# An antibody Fv against a PemK-like protein

The starting design was an antibody Fv modelled against a PemK-like protein, with both chains resting mainly on target loops and a neighboring strand.

Target sequence: MLISFLRKILGGPTEAPTRSGVSKKPAAPRPPAPQPRPPRHLPTRDRGRTIDYAPDLDGDADPGEIVWTWVPYEDDPSQGKDRPVLVVGRDGRTLLGLMLSSQSERDGQRNWLALGAGDWDRTQRPSWIRLDRVLEVDEDGIRREGAILDRDRFNRVAATLRSEYGWA

Starting design: VH: QVQLVQSGAEVKKPGSSVKVSCKASGYSSSLKESSWVRQAPGQGLEWIGGIDLVFDTTNYNAKFQGRVTITVDKSTTTAYMELSSLRSEDTAVYFCARGRLYGEGVLIVVWGQGTTVTVSS VL: DIQMTQSPSSLSASVGDRVTITCKASQSIFKYLAWYQQKPGKAPKFLIYANIPSKSGVPDRFSGSGSGTDFTLTISSLQPEDFATYFCQQAYDLPLTFGQGTKLEIK

The predicted pose of the binder on its target:
Amino acid sequence: MLISFLRKILGGPTEAPTRSGVSKKPAAPRPPAPQPRPPRHLPTRDRGRTIDYAPDLDGDADPGEIVWTWVPYEDDPSQGKDRPVLVVGRDGRTLLGLMLSSQSERDGQRNWLALGAGDWDRTQRPSWIRLDRVLEVDEDGIRREGAILDRDRFNRVAATLRSEYGWA
Amino acid sequence: QVQLVQSGAEVKKPGSSVKVSCKASGYSSSLKESSWVRQAPGQGLEWIGGIDLVFDTTNYNAKFQGRVTITVDKSTTTAYMELSSLRSEDTAVYFCARGRLYGEGVLIVVWGQGTTVTVSS
Amino acid sequence: DIQMTQSPSSLSASVGDRVTITCKASQSIFKYLAWYQQKPGKAPKFLIYANIPSKSGVPDRFSGSGSGTDFTLTISSLQPEDFATYFCQQAYDLPLTFGQGTKLEIK
């Protein structure tokens, strides 16, 4: 696993160098591009929407897909961590997502739901999904990990959003 | 939505180079990788390389390293693959493709029509 | 490099048959596997990724299964338009690699 932060976007969690039978050509310098808006946390109840399982492998990220994005810490937004995020909705080019964590102390906490392991984490650690805070994420600021949450687990998340957070 | 149209067939001599173009039309925010894949007659598919359109990172299959250059002109939405020092075993149909970046891999979603390159004396 | 091995290399079947094609990865790729259909003289067509069919008109008779190293494409009731060559592709790591293909022929 190589090196660049783009490789973290492409390659996943360990922040380690590339080792494959591929070679990489350095990009030419180019003018600055407009930056995506950083993700921000909002109360899940305040962003209630219709939620349906609709992964779209041919198109843009849609509900059921797990993406990776930089998530600022709520107590120090100048710092953060790359995290997997379940897409649960969208508002134009803004994705609505729920972040996942592998920290086992989340088990049993009211605002977290256990998801177990999945393809979004190549180390297969169990994950918990945060229900009480939704992330607004600019679609241009995500990395696609290619993991899709199965319909049954997505439906459990959706049911909880409907019953406890005012989603439809 | 995204359609890929490639340049026409080429007949080349050994030792020469070929440059195949691939023009994209339509838009997708999710198809952020441009790849090239070839298929020799009666054979399977072989990935040549690709470019991450977000960060302009180019990756090549080591088999082609030193002979291939993949570029994209974003102003014309056209990808290019140049293969040099051609040999008869480079005779193949060359496909451009667009895919989704998935971790350290790529899901190819859309394919061009293919460009036949024939290398003969 | 992750090697992908398909079996069988060719298969004869009749309209209405149930057909299975397998793909084996040399290491775990979780569900990072795609299936493509290719007809003679045409580009491959994307069918299935992570056992989820493409929304671009993949008939319901096509399904994918498997995880880790062993994957199966199933056509539940073969139709005349399904006679083609099928490829798997791992989407897990670079270089991208494909199975050798399975040619499905009319009996």
């Amino acid at each position: 696993m190589l090196i660049s932060f783009l490789r973290k976007i492409l390659g996943g969690p360990t922040e380690a160098p590339t080792r494959s039978g591929v070679s990489k050509k350095p990009a030419a310098p180019r003018p600055p591009a407009p930056q995506p808006r950083p993700p921000r946390h909002l109360p899940t109840r305040d962003r209630g929407r219709t939620i349906d399982y609709a992964p779209d492998l041919d198109g843009d990220a849609d509900p059921g897909e797990i993406v990776w994005t930089w998530v600022p810490y709520e107590d120090d937004p100048s710092q953060g961590k790359d995290r997997p995020v379940l897409v649960v909705g969208r508002d134009g080019r803004t994705l609505l997502g729920l972040m996942l964590s592998s920290q086992s102390e989340r088990d049993g906490q009211r605002n977290w739901l256990a998801l177990g392991a999945g393809d979004w984490d190549r180390t297969q650690r169990p994950s918990w999904i945060r229900l009480d805070r939704v992330l607004e994420v600019d679609e241009d600021g995500i990395r696609r990990e290619g993991a899709i949450l199965d319909r049954d687990r997505f439906n459990r998340v959706a049911a909880t959003l409907r019953s406890e957070y005012g989603w439809a | 939505q995204v359609q890929l149209v490639q340049s026409g067939a080429e007949v080349k001599k050994p030792g020469s180079s070929v440059k195949v173009s691939c023009k994209a039309s339509g838009y997708s925010s999710s198809l952020k990788e441009s790849s090239w894949v070839r298929q020799a007659p009666g054979q399977g598919l072989e990935w040549i390389g690709g470019i991450d359109l977000v960060f302009d990172t180019t990756n090549y299959n080591a088999k082609f390293q030193g002979r291939v250059t993949i570029t994209v002109d974003k102003s014309t939405t056209t990808a290019y693959m140049e293969l040099s020092s051609l040999r008869s075993e480079d005779t193949a149909v060359y496909f451009c493709a667009r895919g989704r970046l998935y971790g350290e891999g790529v899901l190819i979603v859309v394919w061009g029509q293919g460009t036949t390159v024939t290398v003969s004396s | 490099d992750i090697q992908m091995t398909q079996s069988p290399s060719s298969l004869s079947a009749s309209v209405g048959d149930r057909v299975t094609i397998t793909c084996k990865a040399s290491q775990s790729i979780f569900k990072y596997l795609a299936w493509y259909q290719q007809k003679p003289g045409k580009a491959p067509k994307f069918l299935i990724y992570a056992n989820i069919p493409s929304k671009s008109g993949v008939p319901d008779r096509f399904s994918g299964s498997g995880s880790g190293t062993d994957f199966t494409l199933t056509i539940s009731s073969l139709q005349p338009e399904d006679f083609a060559t099928y490829f798997c592709q791992q989407a897990y790591d670079l270089p991208l690699t494909f199975g050798q293909g399975t040619k499905l022929e009319i009996k």

HC and LC mark the binder's heavy and light chains, each numbered sequentially. CDR-H3 lay between the target's acidic Asp56–Asp60 loop and its Arg143–Ile148 strand. CDR-H1 and CDR-L2 also gripped that loop, while CDR-L1 and CDR-L3 covered the region around target Asp119 and Arg122. All structures and binding effects here are model predictions, and experiments might show otherwise.

## The heavy-chain loops and the acidic loop

The first variant was HC S30E+D52Y. HC Ser30 had hydrogen-bonded to the backbone of target Gly59, whereas HC Asp52 had no consistent partner. The pair ranked worse than the parent. It could not be placed reliably on the target; glutamate may have been repelled by the acidic loop, but the tyrosine could also have been responsible.

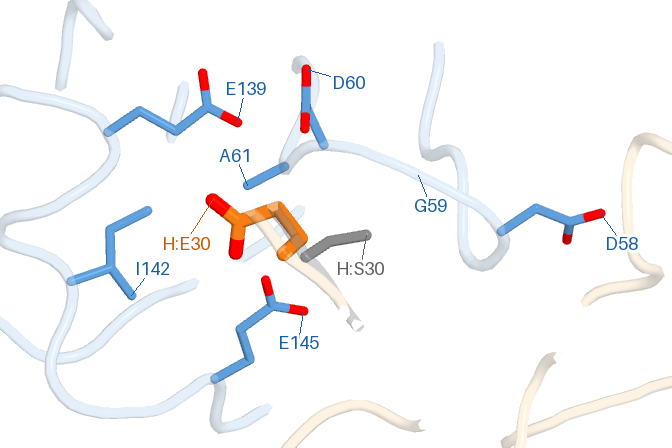
HC S30E, with the old side chain gray, the new one orange, and target residues including Asp58, Gly59 and Asp60 blue. These views use one predicted model apiece and draw its polar contacts as dashes; a bond that most other predictions lack is treated as absent in the text.

HC R100Y replaced an arginine that hydrogen-bonded to the backbones of target Asp56, Leu57 and Gly59, formed a salt bridge with Glu65 and lay against the like-charged Arg144. Predicted affinity fell. No dependable pose emerged, probably because tyrosine could supply neither the positive charge nor the spread of hydrogen-bond donors.

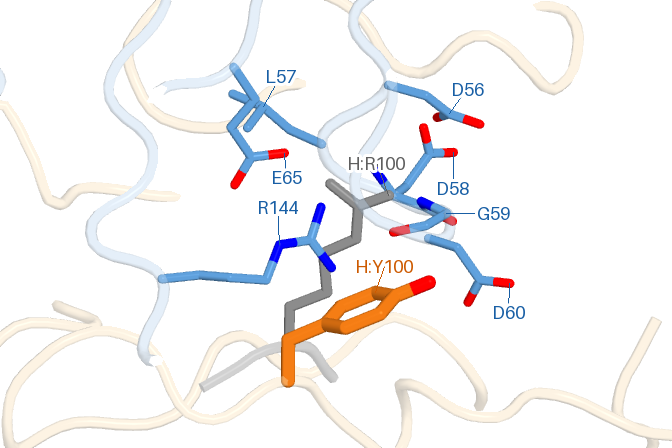
HC R100Y beside target Asp56, Leu57, Gly59 and Glu65.

HC Y102D changed a ring that rested along target Arg144, Glu145 and Gly146. The result was a large predicted loss, with the binding geometry unresolved. Aspartate likely gave up broad packing against the strand while bringing negative charge near target Glu145.

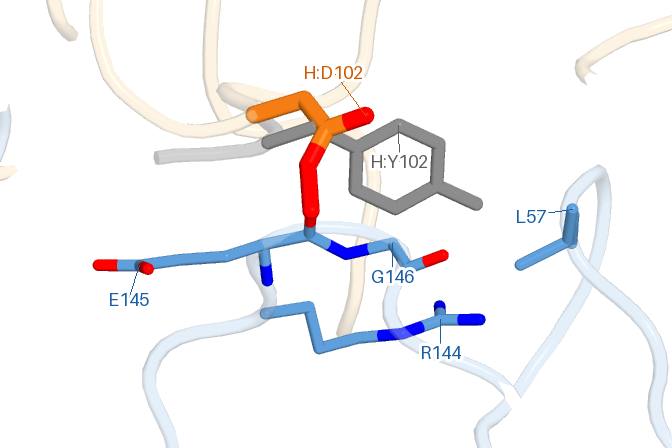
HC Y102D with target Leu57, Arg144, Glu145 and Gly146.

In HC L101Y+V109K, the original leucine had only grazed target Arg144, and the valine had leaned on target Asp58. This variant was predicted to bind far worse and had no clear placement. Longer side chains may have crowded CDR-H3, although their effects could not be separated.

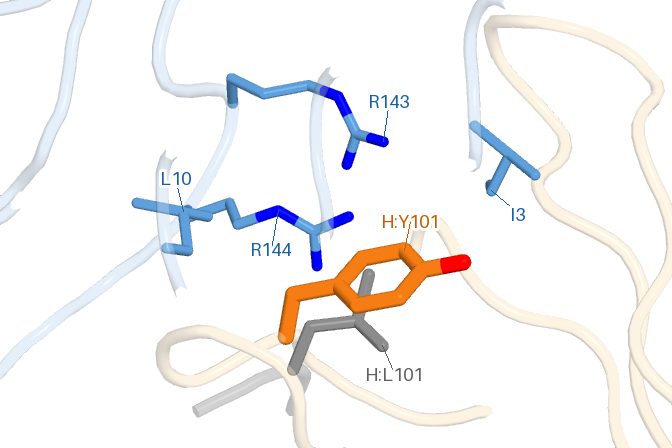
HC L101Y near target Arg143 and Arg144.

HC L101D+Y102D altered the same leucine together with the tyrosine lying along the target strand. It was computed to be strongly unfavorable, and its pose was uncertain. HC Y102D had already caused a large predicted loss alone, so the pair revealed little about aspartate at HC position 101.

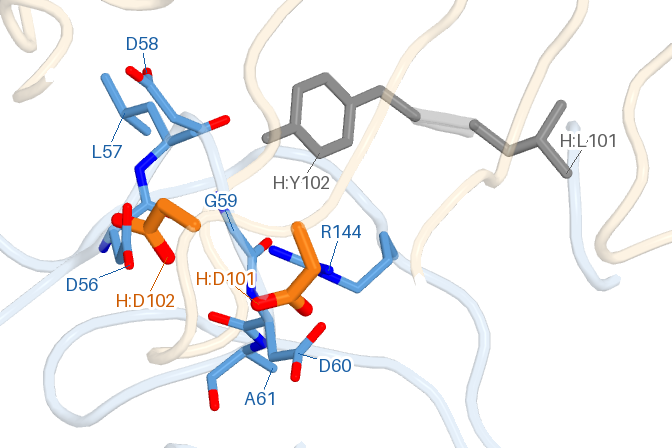
HC L101D+Y102D laid onto the parent's pose, with target Asp56–Ala61 and Arg144.

## CDR-L2 and its surroundings

LC Y49S+S56N involved two contacts with the acidic loop. Framework residue LC Tyr49 had covered target Leu57 and Gly146, bonding to the latter's backbone, and LC Ser56 had hydrogen-bonded to target Asp58. Predicted affinity fell sharply, and no trustworthy complex formed. Lost aromatic packing or disturbed hydrogen-bond geometry could each account for this.

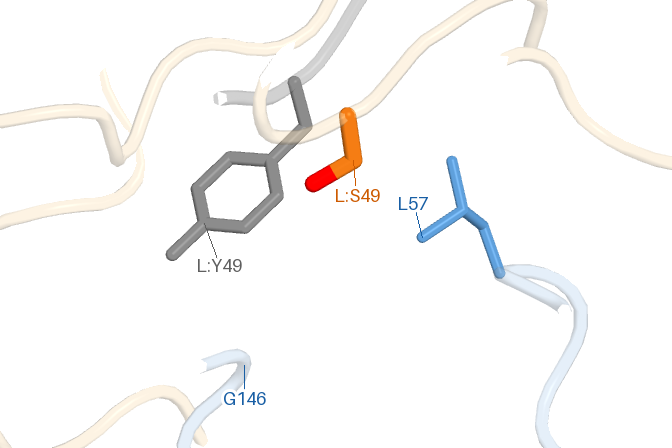
LC Y49S beside target Leu57 and Gly146.

The next variant combined HC L101E + LC I52S. The leucine had brushed target Arg144, and the isoleucine had nestled against target Leu57 and Ile148. It ranked far worse, without a settled pose. Serine was plausibly too small and polar for that hydrophobic patch, though the CDR-H3 mutation may have mattered as much.

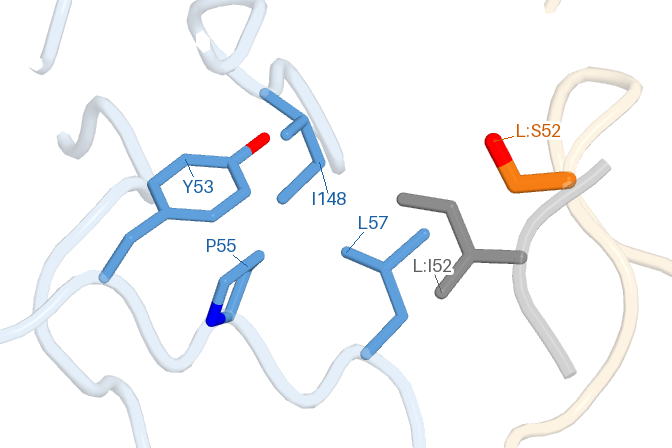
LC I52S with target Tyr53, Leu57 and Ile148.

HC E33S + LC I52Y changed that same isoleucine along with a CDR-H1 glutamate that lacked a lasting target contact. This gave a predicted gain, and the variant became the parent. The pose shifted, and LC Tyr52 kept contact with target Ile148 while packing against and hydrogen-bonding to target Tyr53. HC Ser33 still had no steady partner. The ring's reach offered a likely explanation, but removing a negative charge from a loop facing acidic residues may also have helped.

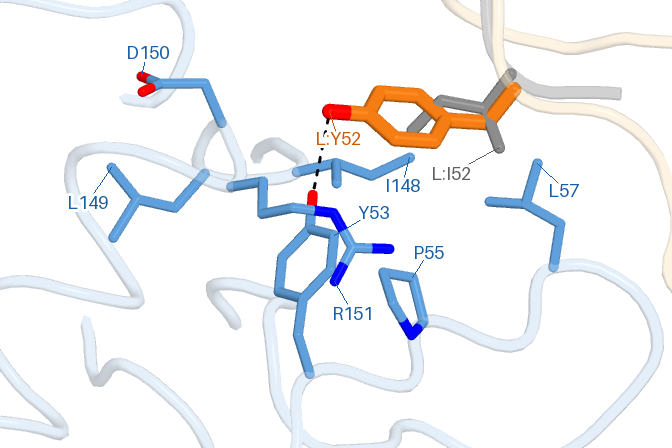
LC I52Y among target Tyr53, Pro55, Leu57 and Ile148.

## Aromatic contacts and the target strand

HC Y27E + LC Y92Q exchanged two tyrosines. HC Tyr27 had lain against target Arg93 and hydrogen-bonded to it and Asp140; LC Tyr92 had held target Arg122 through packing and a backbone hydrogen bond. The combination was computed to be unfavorable. In a shifted pose, HC Glu27 formed a salt bridge with target Arg93 and LC Gln92 bonded to target Arg122, but HC Ser28 and Ser29 lost hydrogen bonds to target Asp60. The new polar contacts apparently did not repay these losses and the missing ring packing.

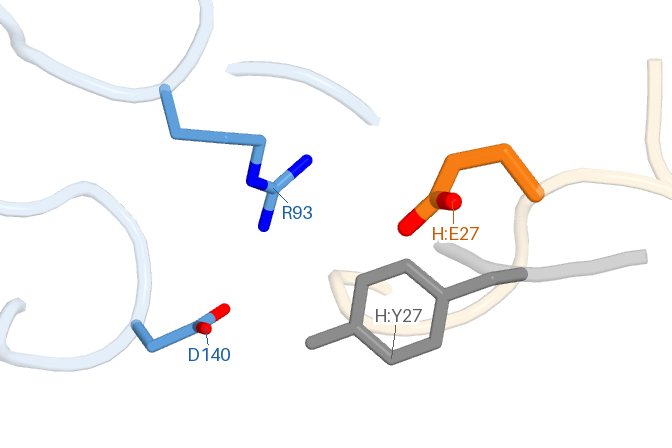
HC Y27E with target Arg93 and Asp140.

LC F30V+Y52F replaced the phenylalanine lying on target Asp119 and Arg122 and the tyrosine bonded to target Tyr53. A large predicted loss followed, with no reliable structure to inspect. LC Phe52 lacked the hydroxyl for that bond, and LC Val30 may have been too short to reach its partners; neither mutation was tested alone.

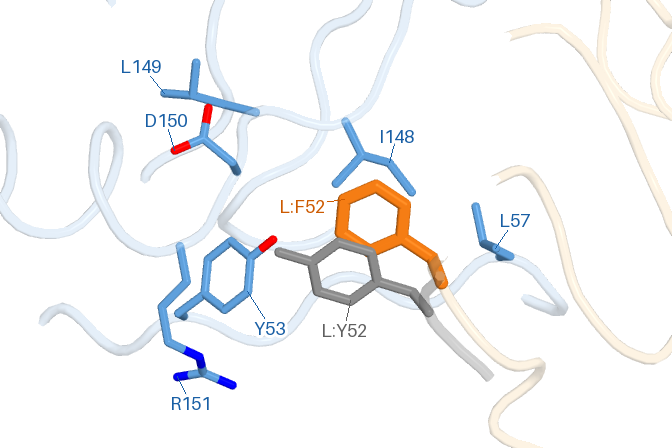
LC Y52F near target Tyr53, Leu57 and Ile148.

HC F55L changed a CDR-H2 residue that touched target Ile9. Predicted affinity was essentially unchanged, and the parent was kept. Leucine only skimmed target Ile9 and HC Glu104 lost its bond to target Phe5, while HC Asp56 gained a salt bridge with target Arg30. These changes may have roughly cancelled.

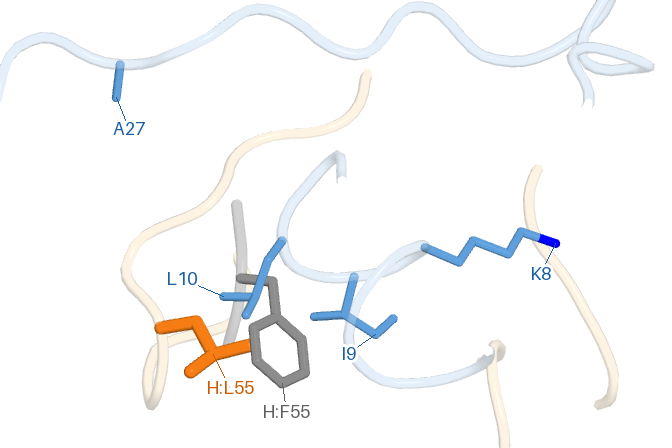
HC F55L beside target Lys8, Ile9 and Leu10.

HC F55Y+L101G paired that position with the CDR-H3 leucine, which in this parent packed against target Arg144 and shared a backbone hydrogen bond with target Glu145. The variant ranked far worse and could not be positioned with confidence. Either the added hydroxyl or a loosened CDR-H3 might have been the cause.

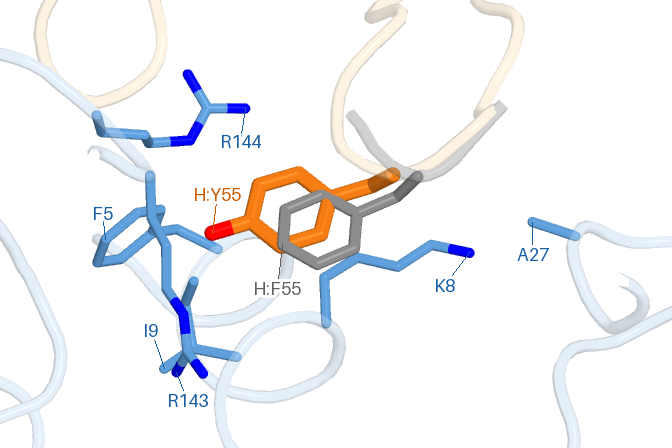
HC F55Y laid onto the parent's pose, near target Phe5, Ile9 and Arg143.

HC L101G alone then removed the side chain resting on target Arg144. It too was predicted to bind far worse, with an undefined pose, so glycine was enough to explain the preceding result. Glycine can still form backbone hydrogen bonds, which suggested that leucine contributed packing and held the loop in shape against the strand.

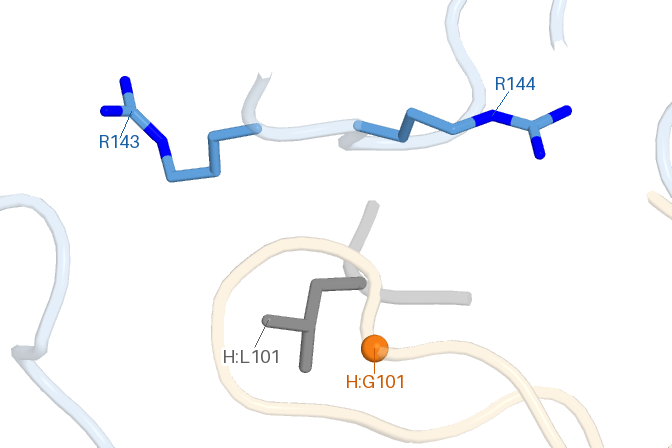
HC L101G with target Arg143 and Arg144.

## CDR-L1, CDR-H1 and CDR-L3

LC F30L replaced the ring contacting target Asp119 and Arg122. Predicted affinity rose, and the mutation was carried forward. The pose adjusted so that leucine met target Asp119 and Gln124, and LC Lys31 also reached Asp119, although HC Asp52 lost a salt bridge to target Arg144 and some packing on target Asp58 disappeared. Leucine may have fitted this loop more easily than a rigid ring while retaining reach that valine lacked.

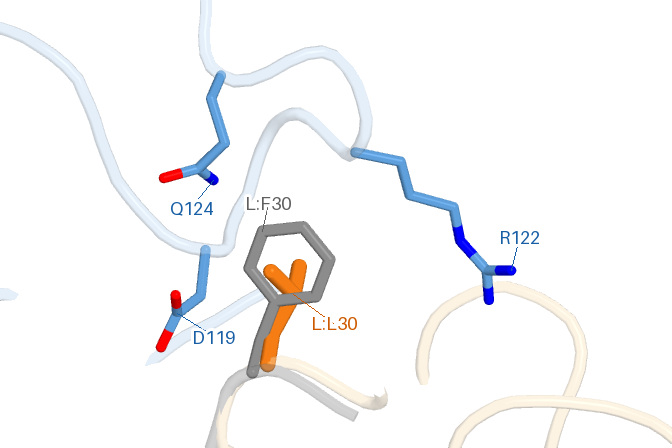
LC F30L beside target Asp119, Arg122 and Gln124.

LC K31I+Y32R changed neighbors that both rested on target Asp119; the tyrosine also bonded to the backbones of target Asp119 and Gly146. The pair was computed to be strongly unfavorable. LC Ile31 kept its packing, and LC Arg32 gained a salt bridge to target Asp119 but sat close to target Arg122. The pose moved, costing heavy-chain contacts with target Asp60, Arg93 and Glu145. Repulsion between the arginines may have contributed, though the isoleucine's share was unknown.

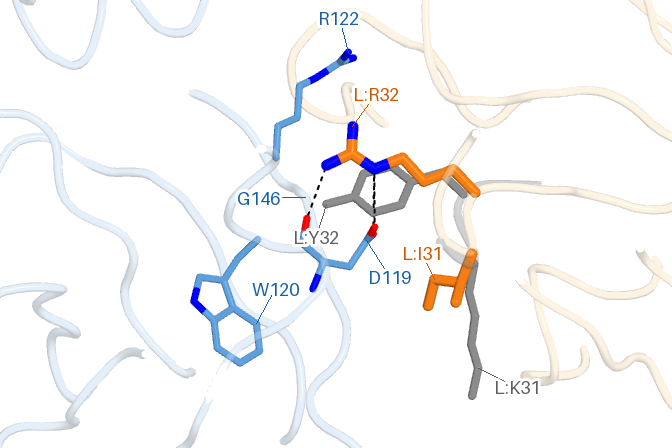
LC K31I+Y32R with target Asp119, Trp120, Arg122 and Gly146.

HC S34I + LC Y32A changed the same tyrosine and a serine with no regular target contact. This variant ranked better and became the parent. Neither new residue steadily touched the target. HC Asp52 regained its salt bridge with target Arg144, while some contacts with target Asp119, Arg122 and Glu145 vanished. The contacts did not clearly explain the predicted gain; altered packing within the Fv was one possibility.

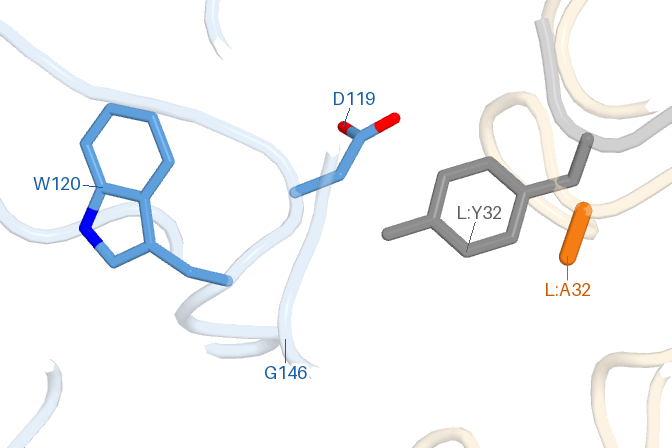
LC Y32A near target Asp119, Trp120 and Gly146.

HC S28D + LC D93T replaced a serine hydrogen-bonded to target Asp60 and an aspartate salt-bridged to target Arg19. Predicted affinity fell steeply. HC Asp28 faced the like charge of target Asp60, neighboring backbone bonds to that residue were lost, and LC Thr93 found no stable partner. Repulsion and the missing salt bridge probably both contributed.

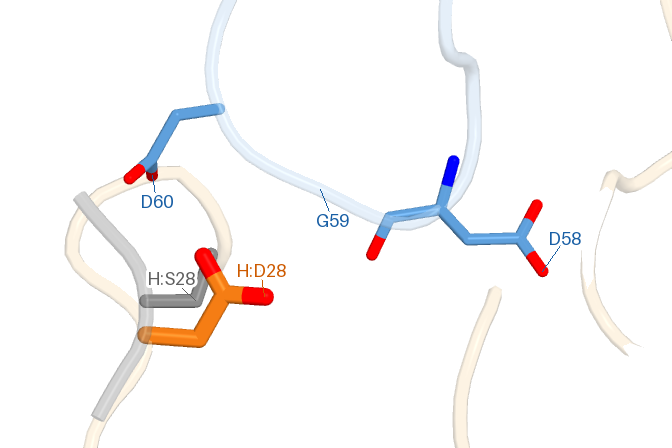
HC S28D beside target Asp58, Gly59 and Asp60.

## The whole interface

The best design carried HC E33S+S34I and LC F30L+Y32A+I52Y. It was predicted to bind far better than the start, with a confidently modelled interface.

Final design: VH: QVQLVQSGAEVKKPGSSVKVSCKASGYSSSLKSISWVRQAPGQGLEWIGGIDLVFDTTNYNAKFQGRVTITVDKSTTTAYMELSSLRSEDTAVYFCARGRLYGEGVLIVVWGQGTTVTVSS VL: DIQMTQSPSSLSASVGDRVTITCKASQSILKALAWYQQKPGKAPKFLIYANYPSKSGVPDRFSGSGSGTDFTLTISSLQPEDFATYFCQQAYDLPLTFGQGTKLEIK

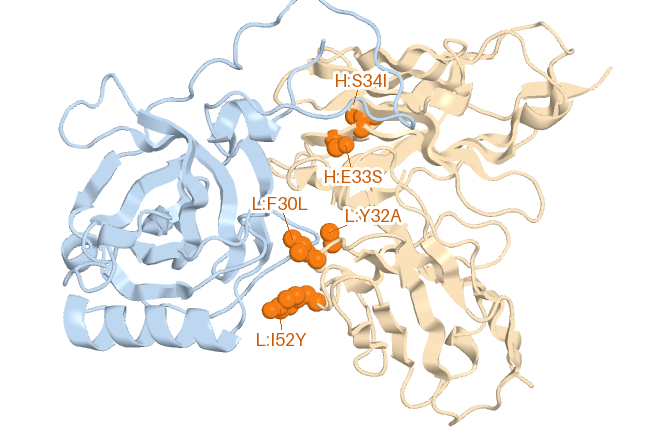
The final complex, with the target pale blue, the binder pale orange and side chains that differ from the start as orange spheres.

The predictions favored a binder that held both the acidic loop and the adjacent strand. In CDR-H3, this meant positively charged HC Arg100 for the loop backbone and nearby glutamates, with hydrophobic HC Leu101 and aromatic HC Tyr102 along the strand. Small, neutral hydrogen-bonding residues at HC 28–30 and LC 54 and 56 suited target Asp58–Asp60.

Around that core, the predictions favored leucine at LC 30 and tolerated either phenylalanine or leucine at HC 55. Evidence from paired mutations supported tyrosine at LC 52 alongside HC Ser33, and alanine at LC 32 alongside HC Ile34. It also supported keeping HC Tyr27 and LC Tyr49, Tyr92 and Asp93. The predictions disfavored added negative charge beside the acidic loop or target Glu145, glycine at HC 101, and new salt bridges that came at the expense of existing packing and hydrogen bonds.